# Mutating a nanobody against a Nitrospinaceae response regulator

Target, a response regulator from Nitrospinaceae (possibly one domain of it): MTDNRSDGSHKRVLVVDDEDKFRYLAKKNLAMRGFTVDVAEASEEAIAQIYKCNPSVVLLDVMMPGLTGDELVKMITDWRPEIKVIMVTAHLNQEAEEECYRNGAYAYIQKPVDFDKISEMIKEATL

Starting nanobody, numbered sequentially rather than by an antibody scheme: EVQLVESGGGLVQAGGSLRLFCAASGFTISGEFIAWLRQAPGKRREWVALISDGDEPLYADSVKDRFTISRDNAKNTVSLQMNSLKPEDTAIYFCARLAPGEDPLWGQGTQVTVSS

In silico complex, binder last:
């Protein structure tokens, strides 16, 4: 029996973040933990990647140029409600957190990220 | 100069219709990701509709089945047909071109006011 992760694993993760270091780190760490990981640096790339890859989970930076993370989370959940969106932020803000949950976010977490904990969270979100 | 200009806003009674236009100058709107967003007084900016580079439309749940986004390459515009308008649709409506690795190009907005 072969591992078919190269054929579109059940646990595809899209990382949306305009910060090059975070995208690279998240892709590397999550791939090491068995996820198939795609990246986007802006909202239109994220939309294109969702079409192409059909991810189960999106890790979404709150603070991005253009469409902000809270705008994009609402767009994703309106469009594809089966996708679980985990918001990631450098700056915790209770009002922003409440808005993200209101917009359909599955979770809201602070950078720097513990990739063991996020991996468990992704597994739980995708059951 | 590269810019987007919105037009078509105005005052309309609830249940009425308006069509907004987003006109591009200095670039070709064909193949661009174009979004409409709106901002009501005292509220956060929220997305309304998007048309992808392949002309696939996406809509916010609050406007689905009432609004239609479309692109007219011959006129270099994207339009938003808004039907069955409600007072909660009152806002400044903005169009934006989204591009990878760049700040969006925003229009200046057009006011839509829906009276009850």
């Amino acid at each position: 029996m072969t591992d078919n992760r190269s054929d579109g694993s059940h646990k595809r993760v899209l990382v949306v973040d305009d910060e090059d270091k975070f995208r690279y780190l998240a892709k590397k760490n999550l791939a090491m933990r068995g996820f198939t990981v795609d990246v986007a640096e802006a909202s239109e790339e994220a939309i294109a990647q969702i079409y192409k890859c059909n991810p189960s989970v999106v890790l979404l930076d709150v603070m991005m140029p253009g469409l902000t993370g809270d705008e994009l989370v609402k767009m994703i959940t309106d469009w594809r409600p089966e996708i679980k969106v985990i918001m990631v932020t450098a700056h915790l803000n209770q009002e922003a957190e409440e808005e993200c949950y209101r917009n359909g976010a599955y979770a809201y977490i602070q950078k720097p990220v513990d990739f063991d904990k996020i991996s468990e969270m992704i597994k739980e979100a995708t059951l | 100069e590269v810019q987007l200009v919105e037009s078509g806003g105005g005052l309309v009674q609830a249940g009425g219709s308006l069509r907004l236009f987003c006109a591009a100058s200095g670039f070709t709107i064909s193949g661009e990701f174009i979004a409409w967003l709106r901002q009501a007084p005292g509220k956060r900016r929220e997305w309304v509709a998007l048309i992808s580079d392949g002309d696939e439309p996406l809509y916010a749940d609050s406007v689905k089945d009432r609004f239609t986004i479309s692109r007219d390459n011959a006129k270099n515009t994207v339009s938003l047909q808004m039907n069955s308008l409600k007072p909660e649709d009152t806002a400044i409506y903005f169009c934006a071109r989204l591009a990878p690795g760049e700040d969006p190009l925003w229009g200046q907005g057009t006011q839509v006011t829906v009276s009850s």

None of these binders was made or assayed; all structures and binding effects are predictions.

## 1. L50I

The binder's L50, in CDR2, lay against target M75. The variant carrying L50I underperformed the starting design in predicted binding and was dropped. It gave no reliable pose, so the cause was uncertain, though isoleucine's branch near the backbone may have fitted poorly beside the methionine.

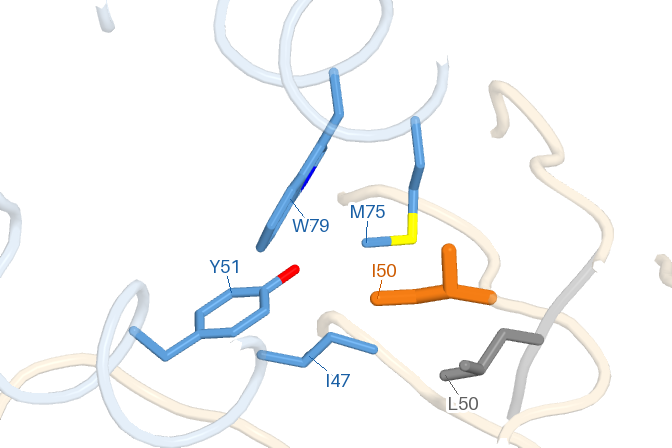
L50I, with the old side chain in gray, the new one in orange, and target I47, Y51, M75 and W79 in blue. The close-ups each come from a single predicted structure, whose polar contacts are dashed; some don't hold up in repeat predictions, and the text doesn't count them.

## 2. P104I

In CDR3, the binder's P104 rested on G66 in a target loop. With P104I, the binder was predicted to hold the target more avidly. Isoleucine reached both G66 and L67 of that loop, and binder L58 gained contact with target Y51. Wider nonpolar coverage of the loop probably helped, and this variant became the running best.

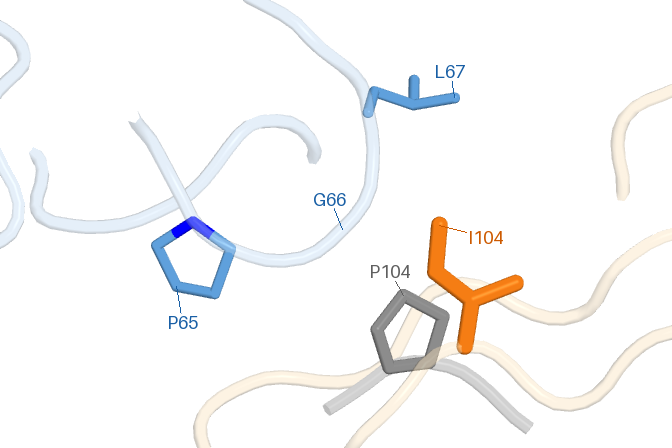
P104I beside target P65, G66 and L67.

## 3. E56I

The binder's E56, in CDR2, leaned on target Y51. When E56I went in, predicted affinity fell sharply. No dependable pose emerged to explain the loss, but this site may prefer a polar, charged side chain to a hydrophobic one.

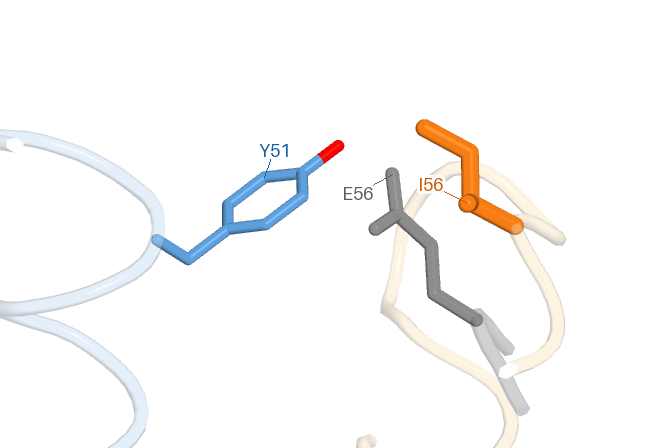
E56I beside target Y51.

## 4. P100H

P100, in the binder's CDR3, sat against target E44. The P100H variant trailed the running best in modelled binding. Histidine only grazed that glutamate. Binder F33 shifted from target E44 to A48, binder R44 lost a salt bridge to target E99, and binder L58 left target Y51. Proline's rigid ring may have been holding the loop in a useful shape.

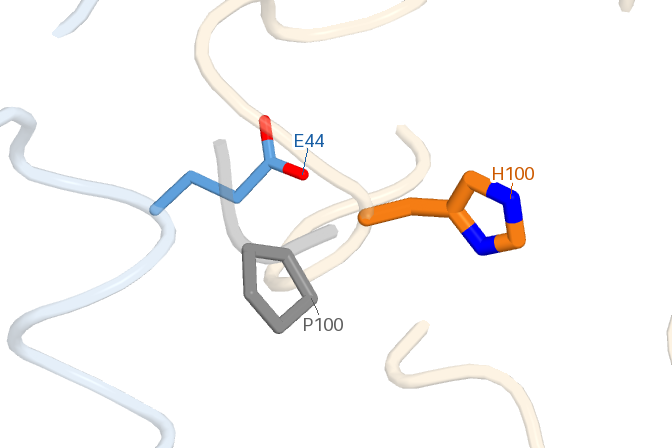
P100H near target E44, with the old binder laid onto the new pose.

## 5. Y59N

The binder's Y59, in CDR2, made only glancing contact with target D78. With Y59N, the binder was expected to bind far less avidly. Asparagine was just as peripheral, but binder W47 and the backbone of binder D61 lost hydrogen bonds to target D78, and binder L58 left target Y51. The tyrosine probably supported its neighbors' positions.

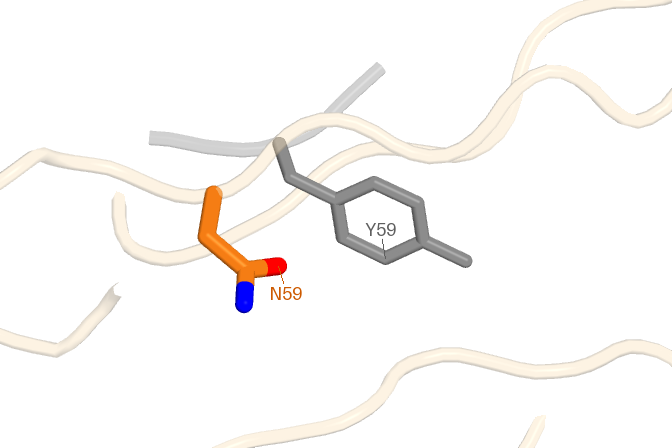
Y59N, with no target residue near enough to draw.

## 6. G54E

G54, in the binder's CDR2, had no lasting contact with the target. Introducing G54E raised computed affinity greatly. Glutamate only brushed target Y51 and K52, but binder F33 traded target E44 for A48 and Y51, and binder R45 gained a hydrogen bond to the backbone of target G66. Binder L58 and P100 left target Y51 and E44, respectively.

A long acidic side chain near the lysine may have drawn the binder into a better seating. The running best now carried P104I+G54E.

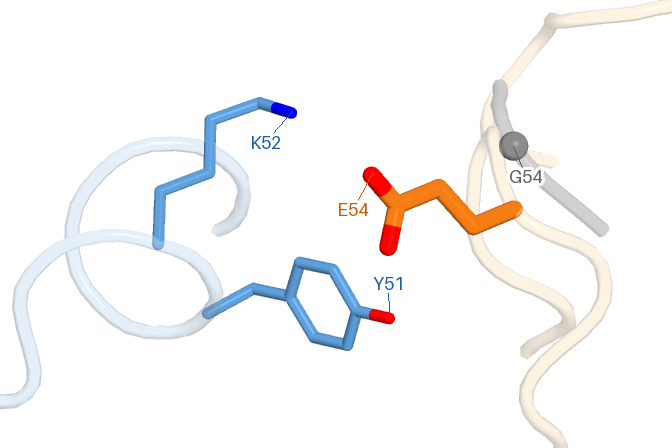
G54E beside target Y51 and K52.

## 7. P100L

The binder's P100 now rested on target E45. The variant with P100L fell far short of the running best in predicted binding. It could not be placed reliably, so contacts offered no explanation, although the loss again suggested that CDR3 benefited from proline's constraint.

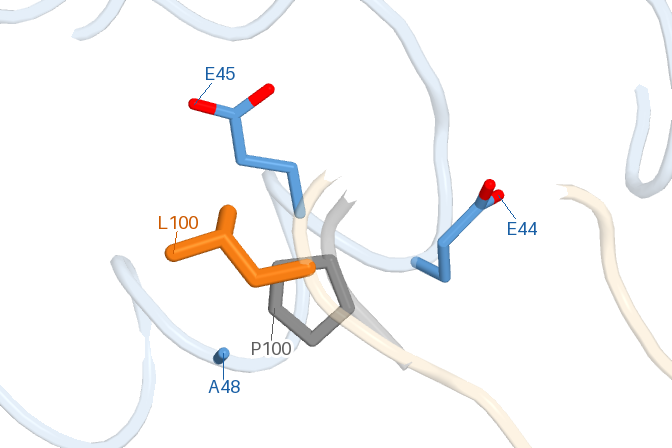
P100L laid onto the earlier design's pose, with target E44, E45 and A48.

## 8. A99G

The binder's A99, in CDR3, scarcely reached target E44. With A99G, the binder was predicted to bind about as before. Glycine stayed marginal, while the backbone of binder G101 gained a hydrogen bond to target E44. Binder F33 moved from target A48 and Y51 back to E44, binder S52 lost its hydrogen bond to target Y51, and binder E102 approached the like-charged target D18. Gains and losses may have cancelled, and alanine was kept.

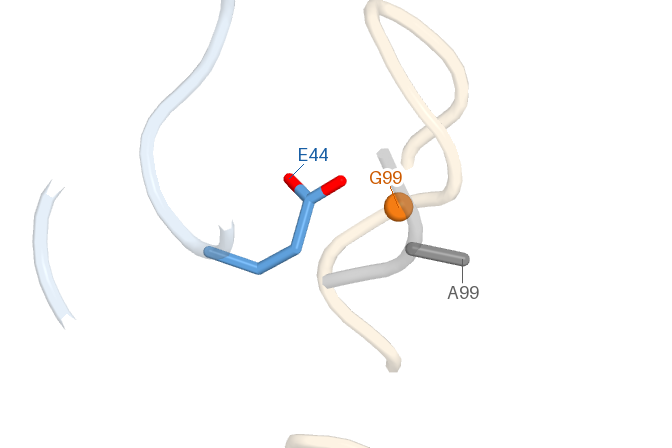
A99G near target E44, with the old binder laid onto the new pose.

## 9. E102V

E102, in the binder's CDR3, lightly touched target E44. When E102V was introduced, modelled affinity fell. Valine remained at the fringe, while binder D53 lost its salt bridge to target K52 and binder L98 left target E44. Removing an acid near another acid brought no net benefit, perhaps because valine altered the loop's shape.

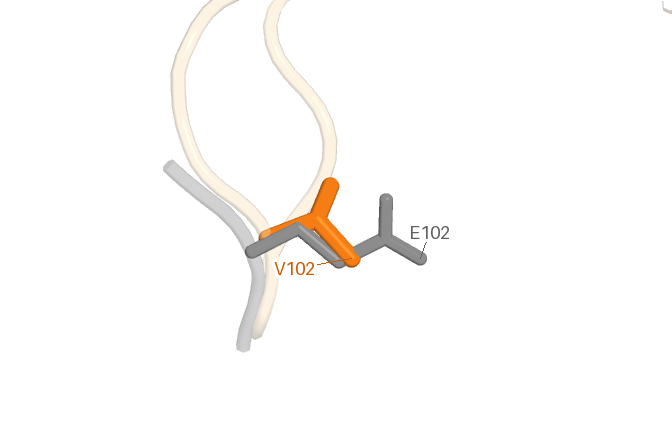
E102V, with no target residue near enough to draw.

## 10. E54D

The binder's E54 skimmed target Y51 and K52. Carrying E54D, the binder heavily underperformed the running best in computed binding. Aspartate made no persistent contact, and the neighboring binder D53 lost its salt bridge to target K52. Since the charge was unchanged, glutamate's extra reach probably mattered.

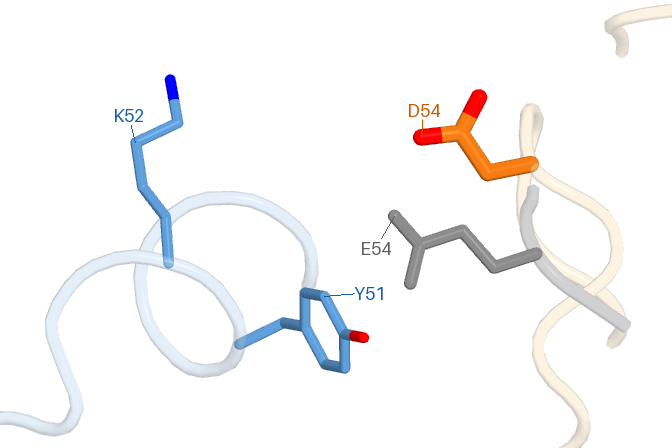
E54D with target Y51 and K52.

## 11. E56M

The binder's E56 still lay against target Y51. With E56M, predicted binding became much weaker. Methionine touched target Y51 and W79, and binder L37 met target L67. However, binder S52 lost its packing and hydrogen bond with target Y51, and binder D53 lost its bridge to target K52. As with isoleucine, a hydrophobic replacement seemed ill suited to this polar stretch of CDR2.

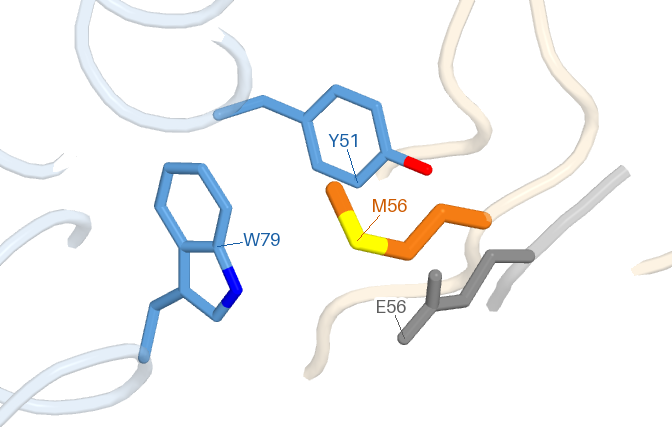
E56M beside target Y51 and W79.

## 12. A99N

The binder's A99 lay just within reach of target E44. Putting in A99N lowered predicted affinity steeply. Asparagine found no steady partner, and binder P100 slid from target E45 to A48. Given that glycine was tolerated, the loop may have had room only for a small residue here.

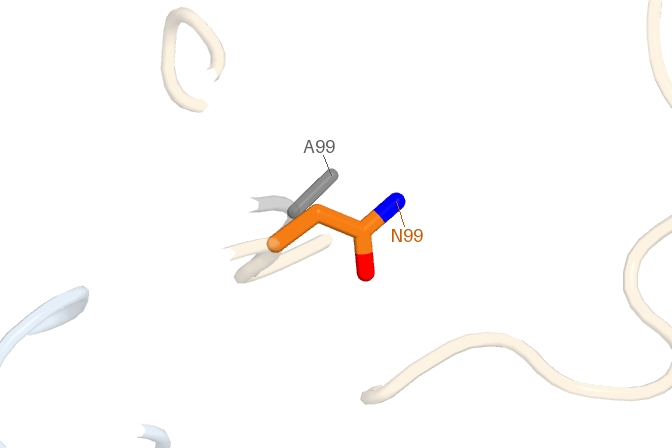
A99N, with the old binder laid onto the new pose and no target residue near enough to draw.

## 13. L98R

In CDR3, the binder's L98 pressed against target E44. The L98R variant lagged far behind the running best in modelled binding. No trustworthy pose was obtained. Arginine could in principle pair with the glutamate, but its length and charge may have been hard to accommodate where leucine had packed.

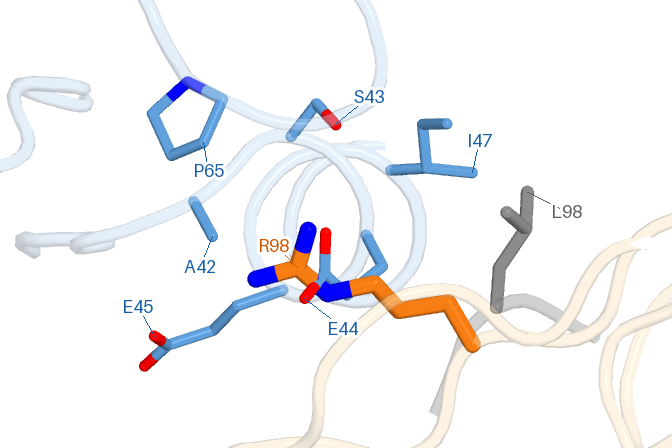
L98R laid onto the earlier design's pose, with target A42, S43, E44, E45, I47 and P65.

## 14. P100K

The binder's P100 contacted target E45, on an acidic stretch of helix. With P100K, the binder was expected to bind less avidly. The new residue made a backbone hydrogen bond to target E44 but no salt bridge. Binder F33 exchanged target A48 and Y51 for E44, binder L58 regained target Y51, and binder R45 lost its hydrogen bond to target G66. A complementary charge apparently could not replace proline's shape.

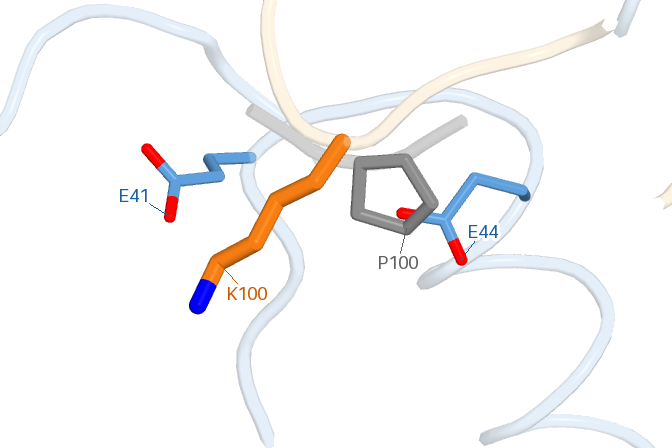
P100K near target E41 and E44, with the old binder laid onto the new pose.

## 15. L58Y

The binder's L58, in CDR2, sat on target W79. When L58Y went in, computed affinity dropped markedly. Tyrosine touched target Y51 and W79, and binder L50 and L98 gained target W79 and I47, respectively. Yet binder W47 left target K74 and binder P100 left target E45. The larger ring may have displaced more valuable packing.

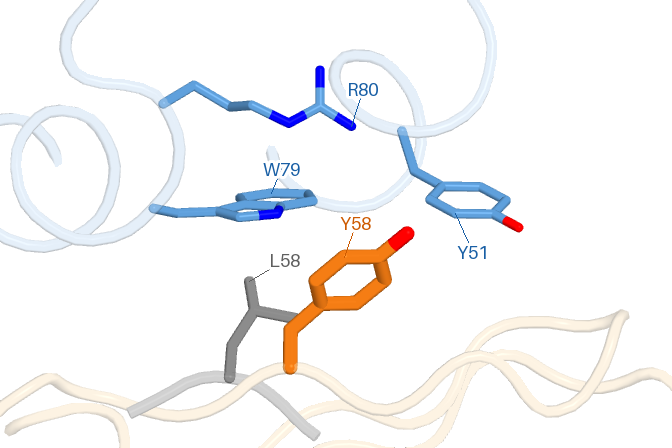
L58Y beside target Y51, W79 and R80.

## 16. L58N

The binder's L58 offered a nonpolar surface to target W79. The variant bearing L58N was predicted to bind much worse than the running best. Asparagine still touched the tryptophan, and some packing was gained elsewhere. However, binder W47 lost target K74 and its hydrogen bond to target D78, and binder D61 also left that aspartate. A polar amide was probably a poor substitute for leucine against an aromatic ring.

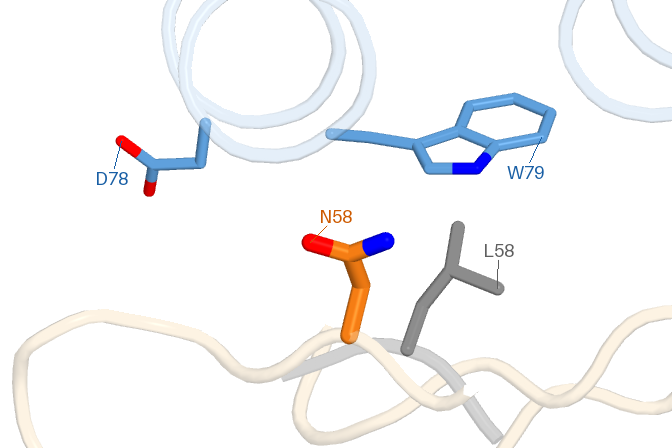
L58N beside target D78 and W79.

## 17. L58R

The binder's L58 met target W79 with an uncharged side chain. With L58R, the modelled binder held the target far less avidly. Arginine kept that contact but sat near the positive target R80, while binder S52 and D53 lost their polar links to target Y51 and K52. Repulsion probably added to the cost of losing leucine's fit.

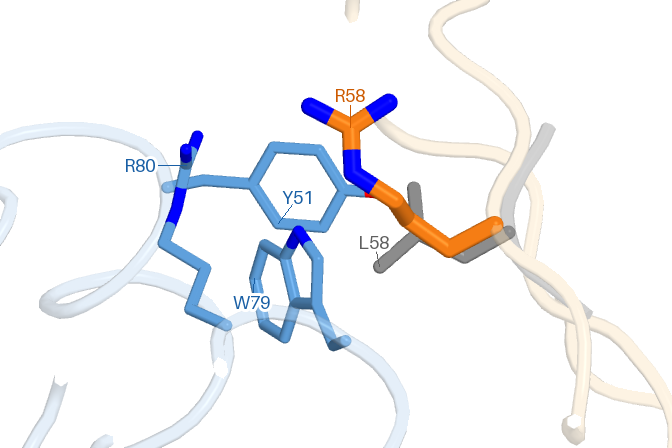
L58R beside target Y51, W79 and R80.

## 18. F33Y

F33, in the binder's CDR1, nestled against target I47, A48 and Y51. Introducing F33Y reduced predicted affinity. Tyrosine retained only target I47, binder S52 lost its hydrogen bond to target Y51, and binder D53 lost its bridge to target K52. The added hydroxyl may have fitted poorly in this largely nonpolar patch.

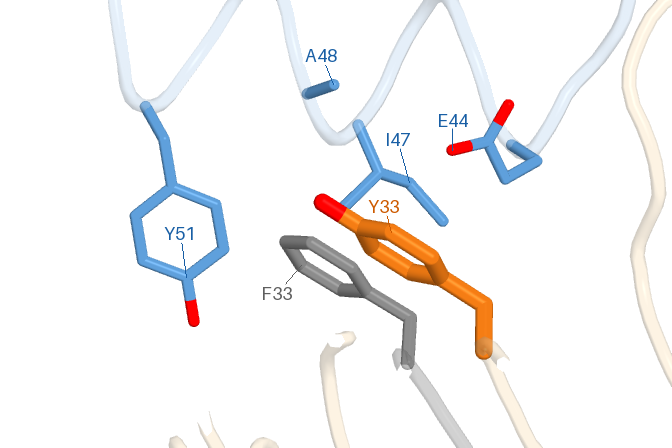
F33Y beside target E44, I47, A48 and Y51.

## The overall best

The best design carried P104I+G54E. It was predicted to bind far better than the start, with moderate confidence in the modelled interface.

Final sequence: EVQLVESGGGLVQAGGSLRLFCAASGFTISGEFIAWLRQAPGKRREWVALISDEDEPLYADSVKDRFTISRDNAKNTVSLQMNSLKPEDTAIYFCARLAPGEDILWGQGTQVTVSS

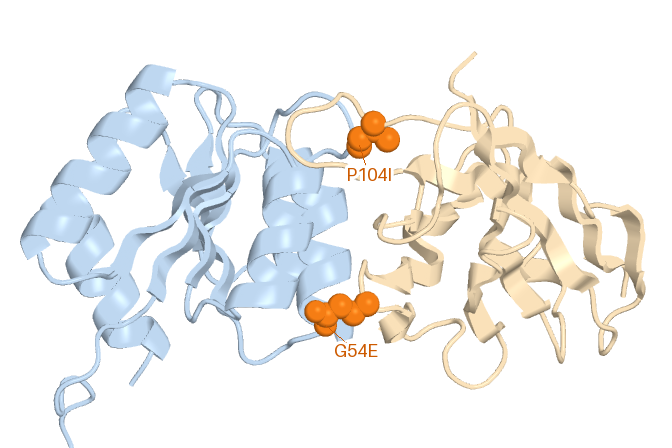
The final complex, with the target in pale blue, the binder in pale orange, and the side chains from P104I+G54E as orange spheres.

## What this target wants from a binder

The predictions favored well-fitted nonpolar side chains along the target's helices: binder F33 on target I47, A48 and Y51, binder L58 on target W79, and binder L98 against target E44. Isoleucine was preferred to proline at binder position 104, covering target G66 and L67.

In CDR2 they favored a polar cluster around target Y51 and K52, with a hydrogen bond from binder S52, a salt bridge from binder D53, and glutamates at positions 54 and 56. In the framework, binder W47 covered target K74, M75 and D78, binder R44 paired with target D70 and E99, and binder R45 with target E71, although no variant tested these three binder residues.

The predictions also favored keeping the binder's likely supporting residues: L50, Y59, a small residue at 99, P100 and E102. They argued against shortening the acid at 54, making 56 hydrophobic, adding a hydroxyl at 33, placing arginine at 98, or giving 58 a bulkier, polar or positive side chain.